Biochemist: The target is a peptidase M15C domain-containing protein from Bacillaceae: MAIKLQTLLNSADECMGSGMNPIVKETMLEVVKLAYEEGIMVRITLGHRSFSQQAQLYGHGRTDKSKPIVTYAKPGQSLYNYGLAVDFVIVGDDGRRAMWTDDKKWTRVAVIAKSLGFVWGGDFSLFKDIPHLEMTGGLSIRNLQQGWRPRLISRIRDQKEDGQ

The starting binder is a nanobody: QVQLQQSGGGLVQAGGSLRLSCAASGRLSGLSVVGWFRQAPGKEREFVGGINLRSGTLTYADSVRGRFTISRDDAKATVYLQMNSLKPEDTAVYYCATLEGEPSPLLTQDDFIWGQGTQVTVSS

Predicted complex (target, then binder):
Amino acid sequence: MAIKLQTLLNSADECMGSGMNPIVKETMLEVVKLAYEEGIMVRITLGHRSFSQQAQLYGHGRTDKSKPIVTYAKPGQSLYNYGLAVDFVIVGDDGRRAMWTDDKKWTRVAVIAKSLGFVWGGDFSLFKDIPHLEMTGGLSIRNLQQGWRPRLISRIRDQKEDGQ
Amino acid sequence: QVQLQQSGGGLVQAGGSLRLSCAASGRLSGLSVVGWFRQAPGKEREFVGGINLRSGTLTYADSVRGRFTISRDDAKATVYLQMNSLKPEDTAVYYCATLEGEPSPLLTQDDFIWGQGTQVTVSS
Repeated sequence: MAIKLQTLLNSADECMGSGMNPIVKETMLEVVKLAYEEGIMVRITLGHRSFSQQAQLYGHGRTDKSKPIVTYAKPGQSLYNYGLAVDFVIVGDDGRRAMWTDDKKWTRVAVIAKSLGFVWGGDFSLFKDIPHLEMTGGLSIRNLQQGWRPRLISRIRDQKEDGQ
Repeated sequence: QVQLQQSGGGLVQAGGSLRLSCAASGRLSGLSVVGWFRQAPGKEREFVGGINLRSGTLTYADSVRGRFTISRDDAKATVYLQMNSLKPEDTAVYYCATLEGEPSPLLTQDDFIWGQGTQVTVSS
């Protein structure tokens, strides 16, 4: 039995959380919908990670010596702290099994995402990151740490005029 | 700050193989990426290949694709560069590198934490 679109959308919304930039979340939900219409099932595996969550992770192996080091990113050194990045995964028709090896589906989802304003980690010139999508408005981590925030614009209407 | 300790390298005849090691002072799960760069005399340091340790995504420069392979051993906190079918033009000092933060589309040499370098010489 194929997973229903609304189930995928609800799961994605929940994973991304309320700390996401609203344009990024809205746009990623549209990516999930458009991929589904092409028979591609997308789940979100990482969304907003708060500064306090990042601080807790950073403390592993440092202030909490009972746990191994799990990150070298301090609070505020990650786009996920600002709700400007997500990770996705392609799953099977029942919405359960990750399909890491289906390059054509991964690329197709990336094309959809880029058409709506995302930058895809698979296009990085160094250190490619296939699950990664980001929308920074051209701001660097340093800009964000200084308090700058991007002014993002929804491109959902542009896509619908072109394709429908 | 994480430290990277390199080992391996040396002199090898063309067509031969070498494996370079890059051992991190902490667990690999705490690093975002590990990459390999090389610098021949009189040339700029160039990217050879890398691994995104979170996603497992591998990246190779065109000049080495099919000949070089990157792998990891989490128990040893080590990333390897297996170099096969070596050519004299692969002669260089090889560096491993990592980032304190997340990878981004625009990186410069100043963004990286570097290993100490290992000489690889391929004789004809």

Where do they meet?

Structural biologist: The structures and binding effects are plausible, but all are computed rather than measured. Numbering runs sequentially along each chain, without an antibody scheme. The binder's CDR1 lies against target Y72, while CDR2 makes polar contacts with target D87 and K128 to I130. Binder V33, F47, L107 and F112 gather around target F127, and P105 in CDR3 rests on target F124.

Biochemist: What do G26→I and V33→D do in CDR1?

Structural biologist: Predicted binding is greatly reduced, with no reliable pose. G26 only grazes target Y72, but V33 sits against target F127. A charge beside that ring is probably costly, though the swaps aren't separated.

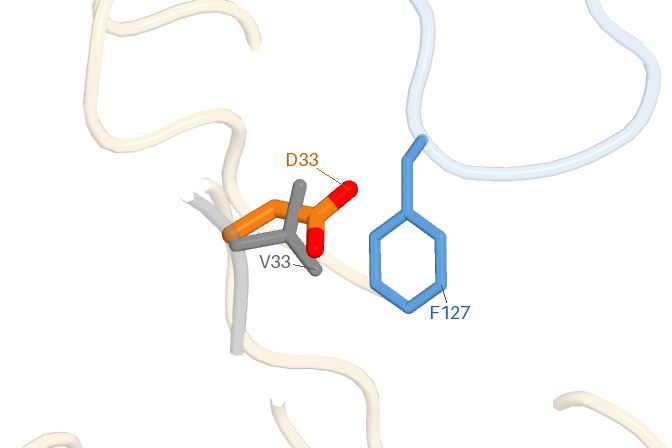
V33→D overlaid on the parent's pose near target F127, with the old side chain gray, the new orange and the target blue. In every panel, a dashed line is a polar contact in that particular model; the text goes by what most predictions agree on, which may be fewer bonds.

Biochemist: And S55→Y in CDR2 with P103→T in CDR3?

Structural biologist: Predicted binding is essentially unchanged, so the parent stays. Y55 trades serine's hydrogen bond to target D129 for bonds to target T45 and D87. T103 picks up D129, while binder R54 loses its salt bridge there. The exchanges may cancel.

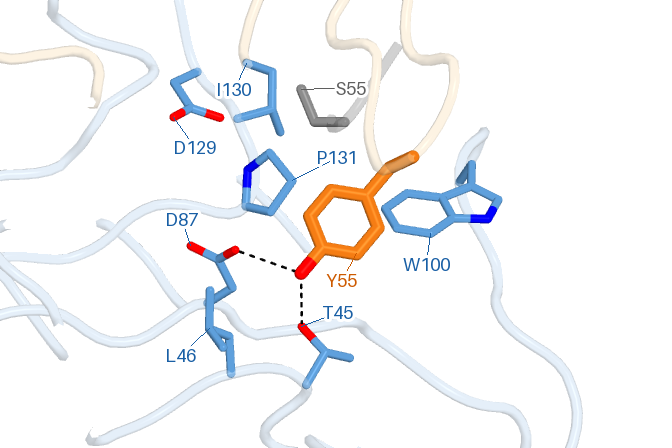
S55→Y with target T45, D87, W100, D129 and P131.

Biochemist: How about V34→A in CDR1, plus S55→G and T57→S in CDR2?

Structural biologist: That mutant ranks worse. Position 34 still just brushes target F127, but G55 loses target D129 and P131, and S57 loses threonine's hydrogen bond to the target I130 backbone. Trimming CDR2 is the likelier cause.

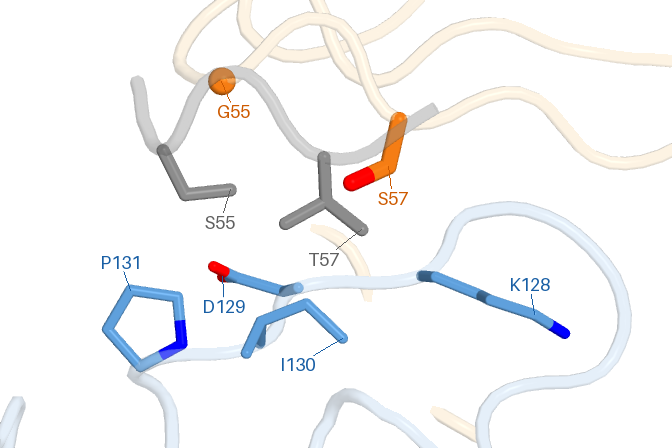
T57→S and S55→G beside target K128 to P131.

Biochemist: And T57→G alone?

Structural biologist: Predicted affinity falls. Glycine gives up target K128 and I130, and binder S55 loses its bond to target D129. Threonine seems to steady this stretch through both its hydroxyl and its bulk.

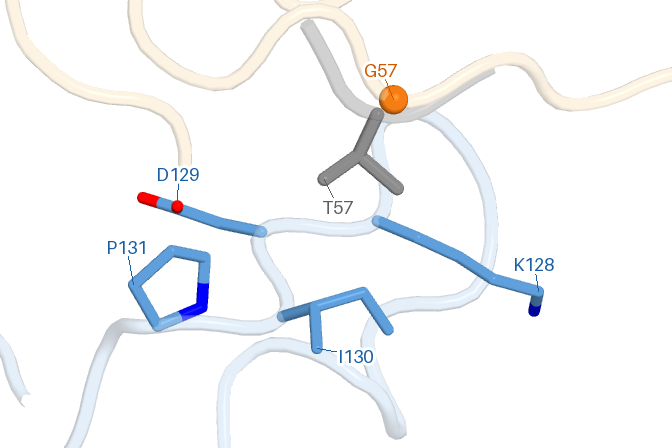
T57→G beside target K128 to P131.

Biochemist: What about L31→K in CDR1 and E100→K in CDR3?

Structural biologist: It's a predicted loss. L31's packing against target Y72 dwindles to a graze, and position 100 loses its light touch on target Y72 and A73. Lysines may suit this aromatic patch poorly.

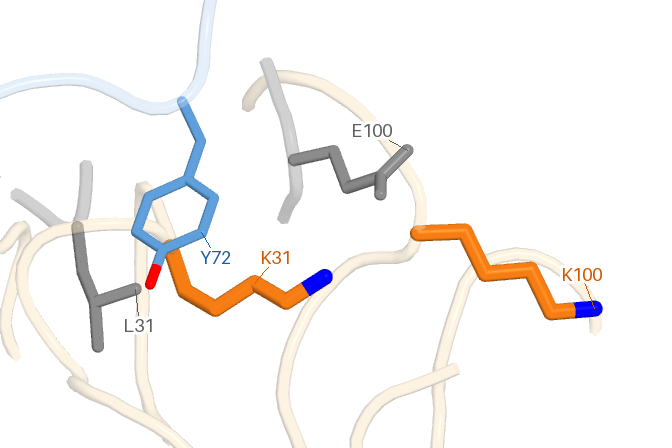
L31→K and E100→K near target Y72.

Biochemist: What does N52→Y do in CDR2?

Structural biologist: Predicted affinity decreases sharply. Tyrosine lies against target F127 and D129 but lacks asparagine's hydrogen bond to D129, and binder P105 leaves target F124. The ring may be too bulky here.

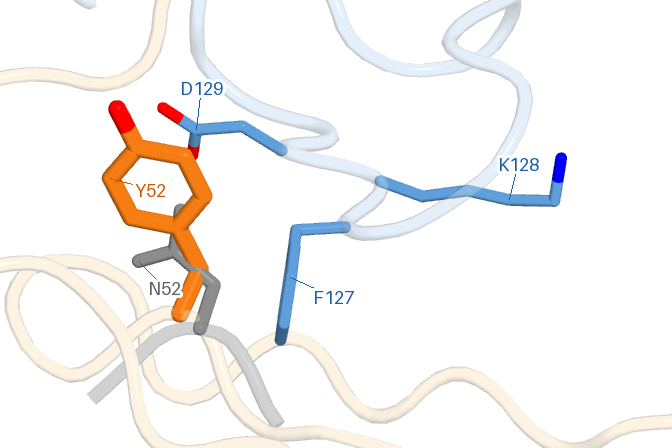
N52→Y with target F127, K128 and D129.

Biochemist: And P105→Y in CDR3?

Structural biologist: Predicted affinity rises, and this becomes the parent. Tyrosine keeps target F124, reaches target V119 and hydrogen-bonds through its backbone to target E134. Proline has no backbone NH to donate, so both backbone and ring may help. Binder E100 also settles against target Y72 and A73, although binder N52 and R54 lose their bonds to target D129.

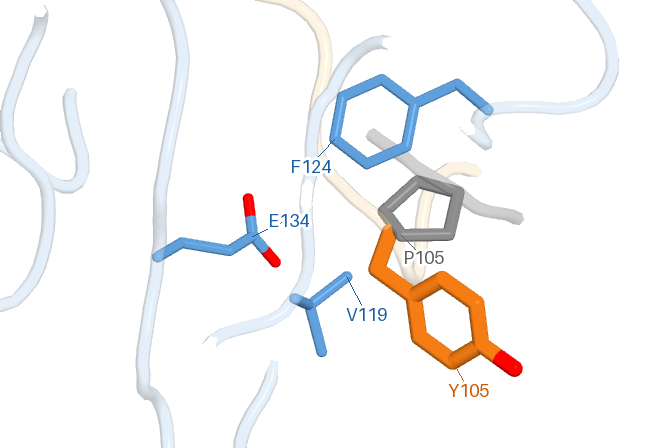
P105→Y with target V119, F124 and E134.

Biochemist: How do P103→A and D110→M fare in that loop?

Structural biologist: Predicted binding is reduced. In this parent P103 nestles against target F124 and F127, packing that alanine largely forfeits. M110 loses aspartate's backbone hydrogen bond to target R142. Either could matter.

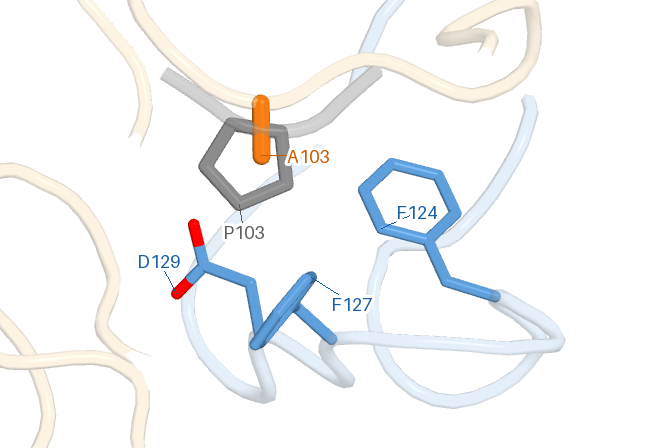
P103→A near target F124, F127 and D129.

Biochemist: Suppose P103→A comes with Y105→I and, in CDR2, R54→F?

Structural biologist: The mutant ranks far worse. I105 retains target V119 and F124 but loses the bond to target E134, and A103 again sheds packing. Position 54 has no stable contact before or after, so the contacts don't reveal its share.

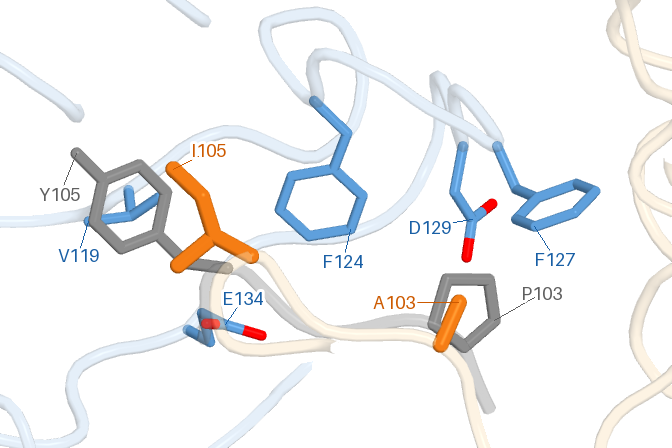
Y105→I and P103→A with target V119, F124, F127 and E134.

Biochemist: What about L31→T, T59→I and G101→V, one in each CDR?

Structural biologist: That's a large predicted loss, leaving no trustworthy pose. In the parent, L31 leans on target Y72, while T59 and G101 only skim the surface. Lost leucine packing or glycine flexibility could be responsible.

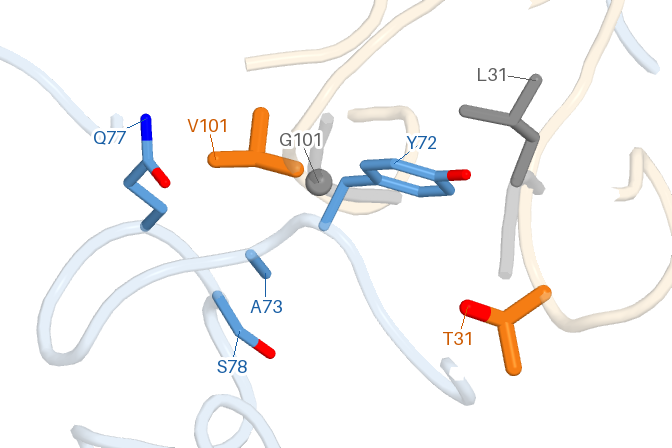
L31→T and G101→V overlaid on the parent's pose near target Y72, A73, Q77 and S78.

Biochemist: And G35→K in CDR1?

Structural biologist: Predicted affinity falls steeply, and the binder can't be placed confidently. Glycine sits at the edge of target F127, probably leaving no room for a long side chain.

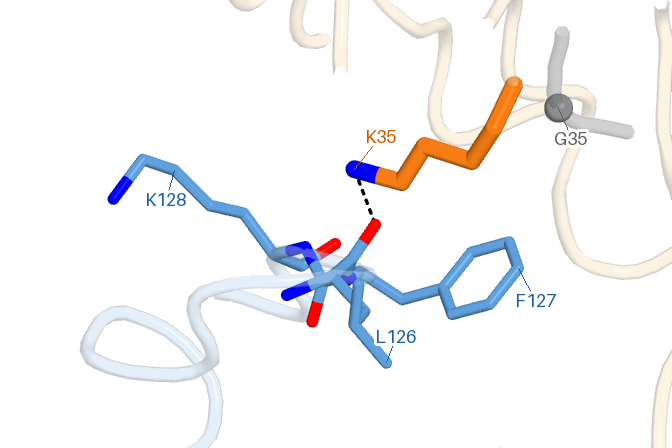
G35→K near target L126, F127 and K128.

Biochemist: What if G35→Y comes with G30→R in CDR1 and E100→L?

Structural biologist: This ranks far worse too, without a dependable pose. The parent's G30 and E100 make backbone hydrogen bonds to target Y72 and A73, respectively. Those may be disturbed, and crowding at 35 would fit the lysine result.

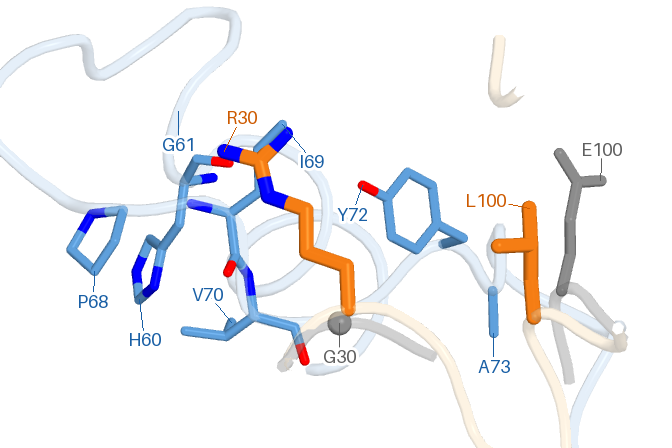
E100→L and G30→R overlaid on the parent's pose near target V70, Y72 and A73.

Biochemist: How about G26→S with V33→R?

Structural biologist: Predicted binding is strongly reduced, and the pose is uncertain. Replacing valine with either charge now accompanies a loss, suggesting target F127 prefers a nonpolar neighbor. Both mutants also alter G26 near target Y72, however.

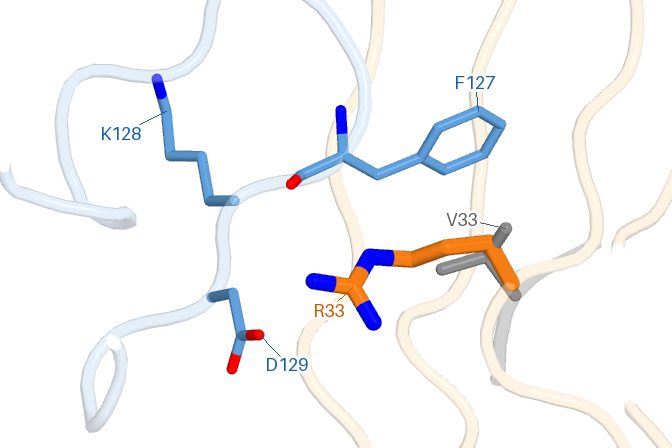
V33→R overlaid on the parent's pose near target F127, K128 and D129.

Biochemist: And R27→F, L31→H and V33→D, all in CDR1?

Structural biologist: Predicted affinity decreases greatly, with no convincing pose. The parent's R27 and L31 engage target Y72, and V33 meets target F127, so both aromatic patches may suffer.

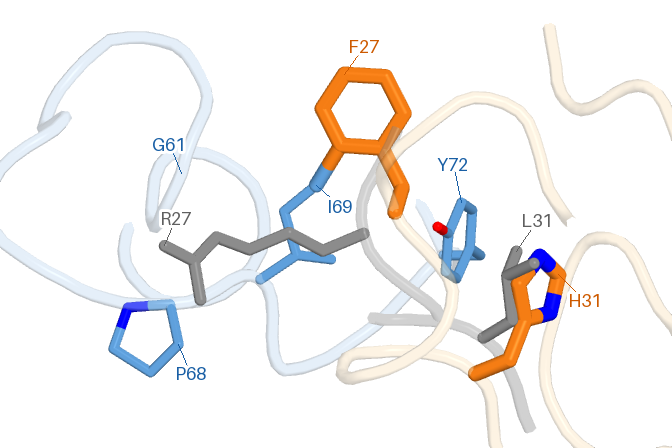
R27→F and L31→H near target P68, I69 and Y72.

Biochemist: What does N52→K do?

Structural biologist: It ranks far worse. Asparagine only grazes the target in this parent, whereas lysine forms salt bridges with target D87 and D129. Yet CDR3 loses contacts with target S78, G138 and R142. As with tyrosine, a larger residue here may unseat CDR3.

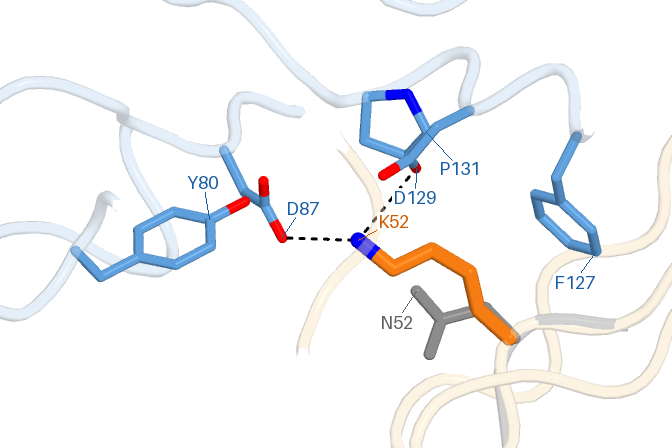
N52→K, with the parent overlaid on the new pose, near target D87, D129 and P131.

Biochemist: What about S29→Y in CDR1 and L106→H in CDR3?

Structural biologist: Predicted binding is improved, and both swaps enter the parent. Y29 rests on target V70, which serine only brushes. H106 keeps leucine's contacts with target G138 to S140 and adds a hydrogen bond to the G138 backbone, something leucine's side chain cannot do. Either may outweigh binder G30's lost bond to target Y72.

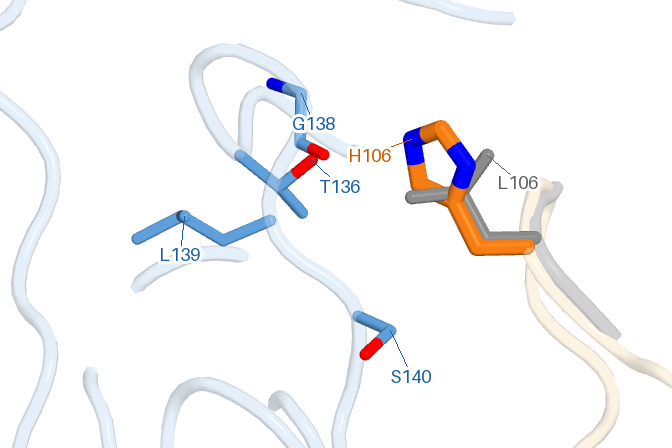
L106→H with target T136, G138, L139 and S140.

Biochemist: And I51→P in CDR2, with E100→I and S104→D in CDR3?

Structural biologist: The predicted loss is large, and no pose is reliable. The parent's E100 engages target Y72, A73 and Q77, S104 meets target L79, and I51 skims target F127. Lost hydrogen bonding, a charge beside leucine or a proline-distorted strand could each contribute.

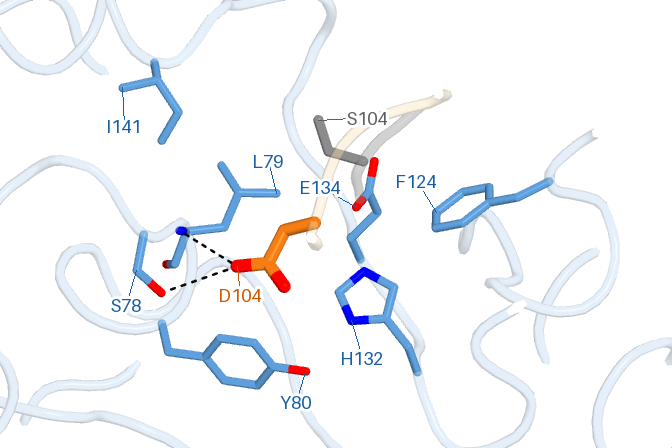
S104→D near target L79, F124, E134 and I141.

Biochemist: How does I51→F do with P103→T and F112→L in CDR3?

Structural biologist: Predicted affinity increases, and all three are kept. Their own contacts don't explain it: position 51 still skims target F127, T103 loosens from target F124 and F127, and L112 loosens from F127. The benefit may be indirect, since binder G30 regains its bond to target Y72, N52 rests on target D129, and R54 bonds to target Y80, though some other contacts lapse.

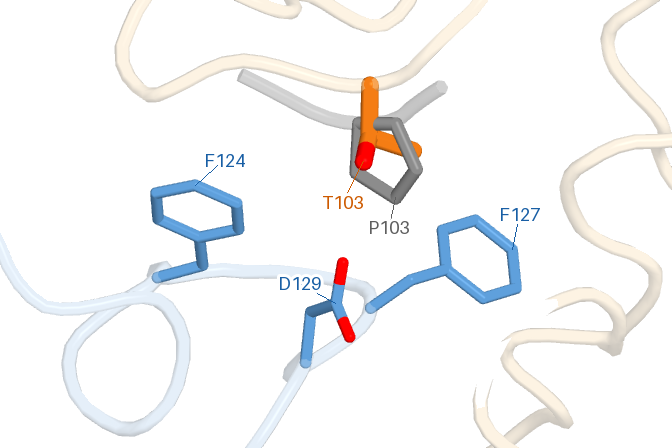
P103→T near target F124, F127 and D129.

Biochemist: Which design ranks best overall?

Structural biologist: The one carrying S29→Y, I51→F, P103→T, P105→Y, L106→H and F112→L. It ranks far better than the start, with a confident predicted interface: QVQLQQSGGGLVQAGGSLRLSCAASGRLYGLSVVGWFRQAPGKEREFVGGFNLRSGTLTYADSVRGRFTISRDDAKATVYLQMNSLKPEDTAVYYCATLEGETSYHLTQDDLIWGQGTQVTVSS

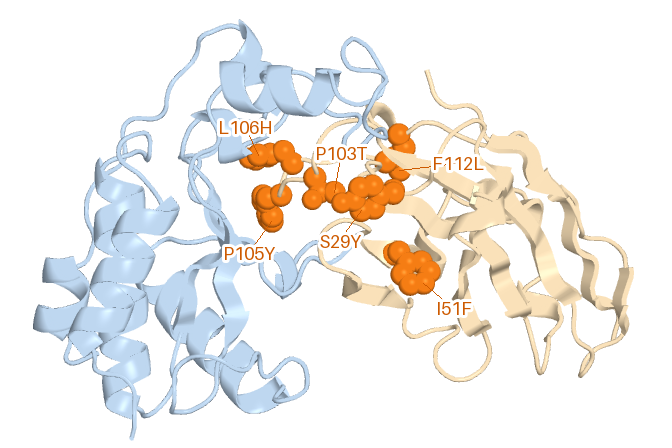
The final complex, with the target pale blue, the binder pale orange and side chains differing from the start as orange spheres.

Biochemist: So what does this target want?

Structural biologist: The predictions favor nonpolar partners for its aromatic rings: binder V33, F37 and F47 around target F127, and V2 and L31 against target Y72, supported by backbone bonds from binder G30 and E100. Along target K128 to I130, they favor compact polar residues, especially binder N52 and T57, with R54 pairing with target D87 and D129.

In CDR3, tyrosine at 105, facing target V119 and F124, is the only predicted gain isolated to one swap. Binder Y29 and H106 are favored as a pair, and F51, T103 and L112 as a set.

The predictions disfavor large side chains at binder 35 and 52, glycine at 57 and, less certainly, charge at 33 or polar replacements at 31. Even new salt bridges can accompany a predicted loss when contacts elsewhere give way.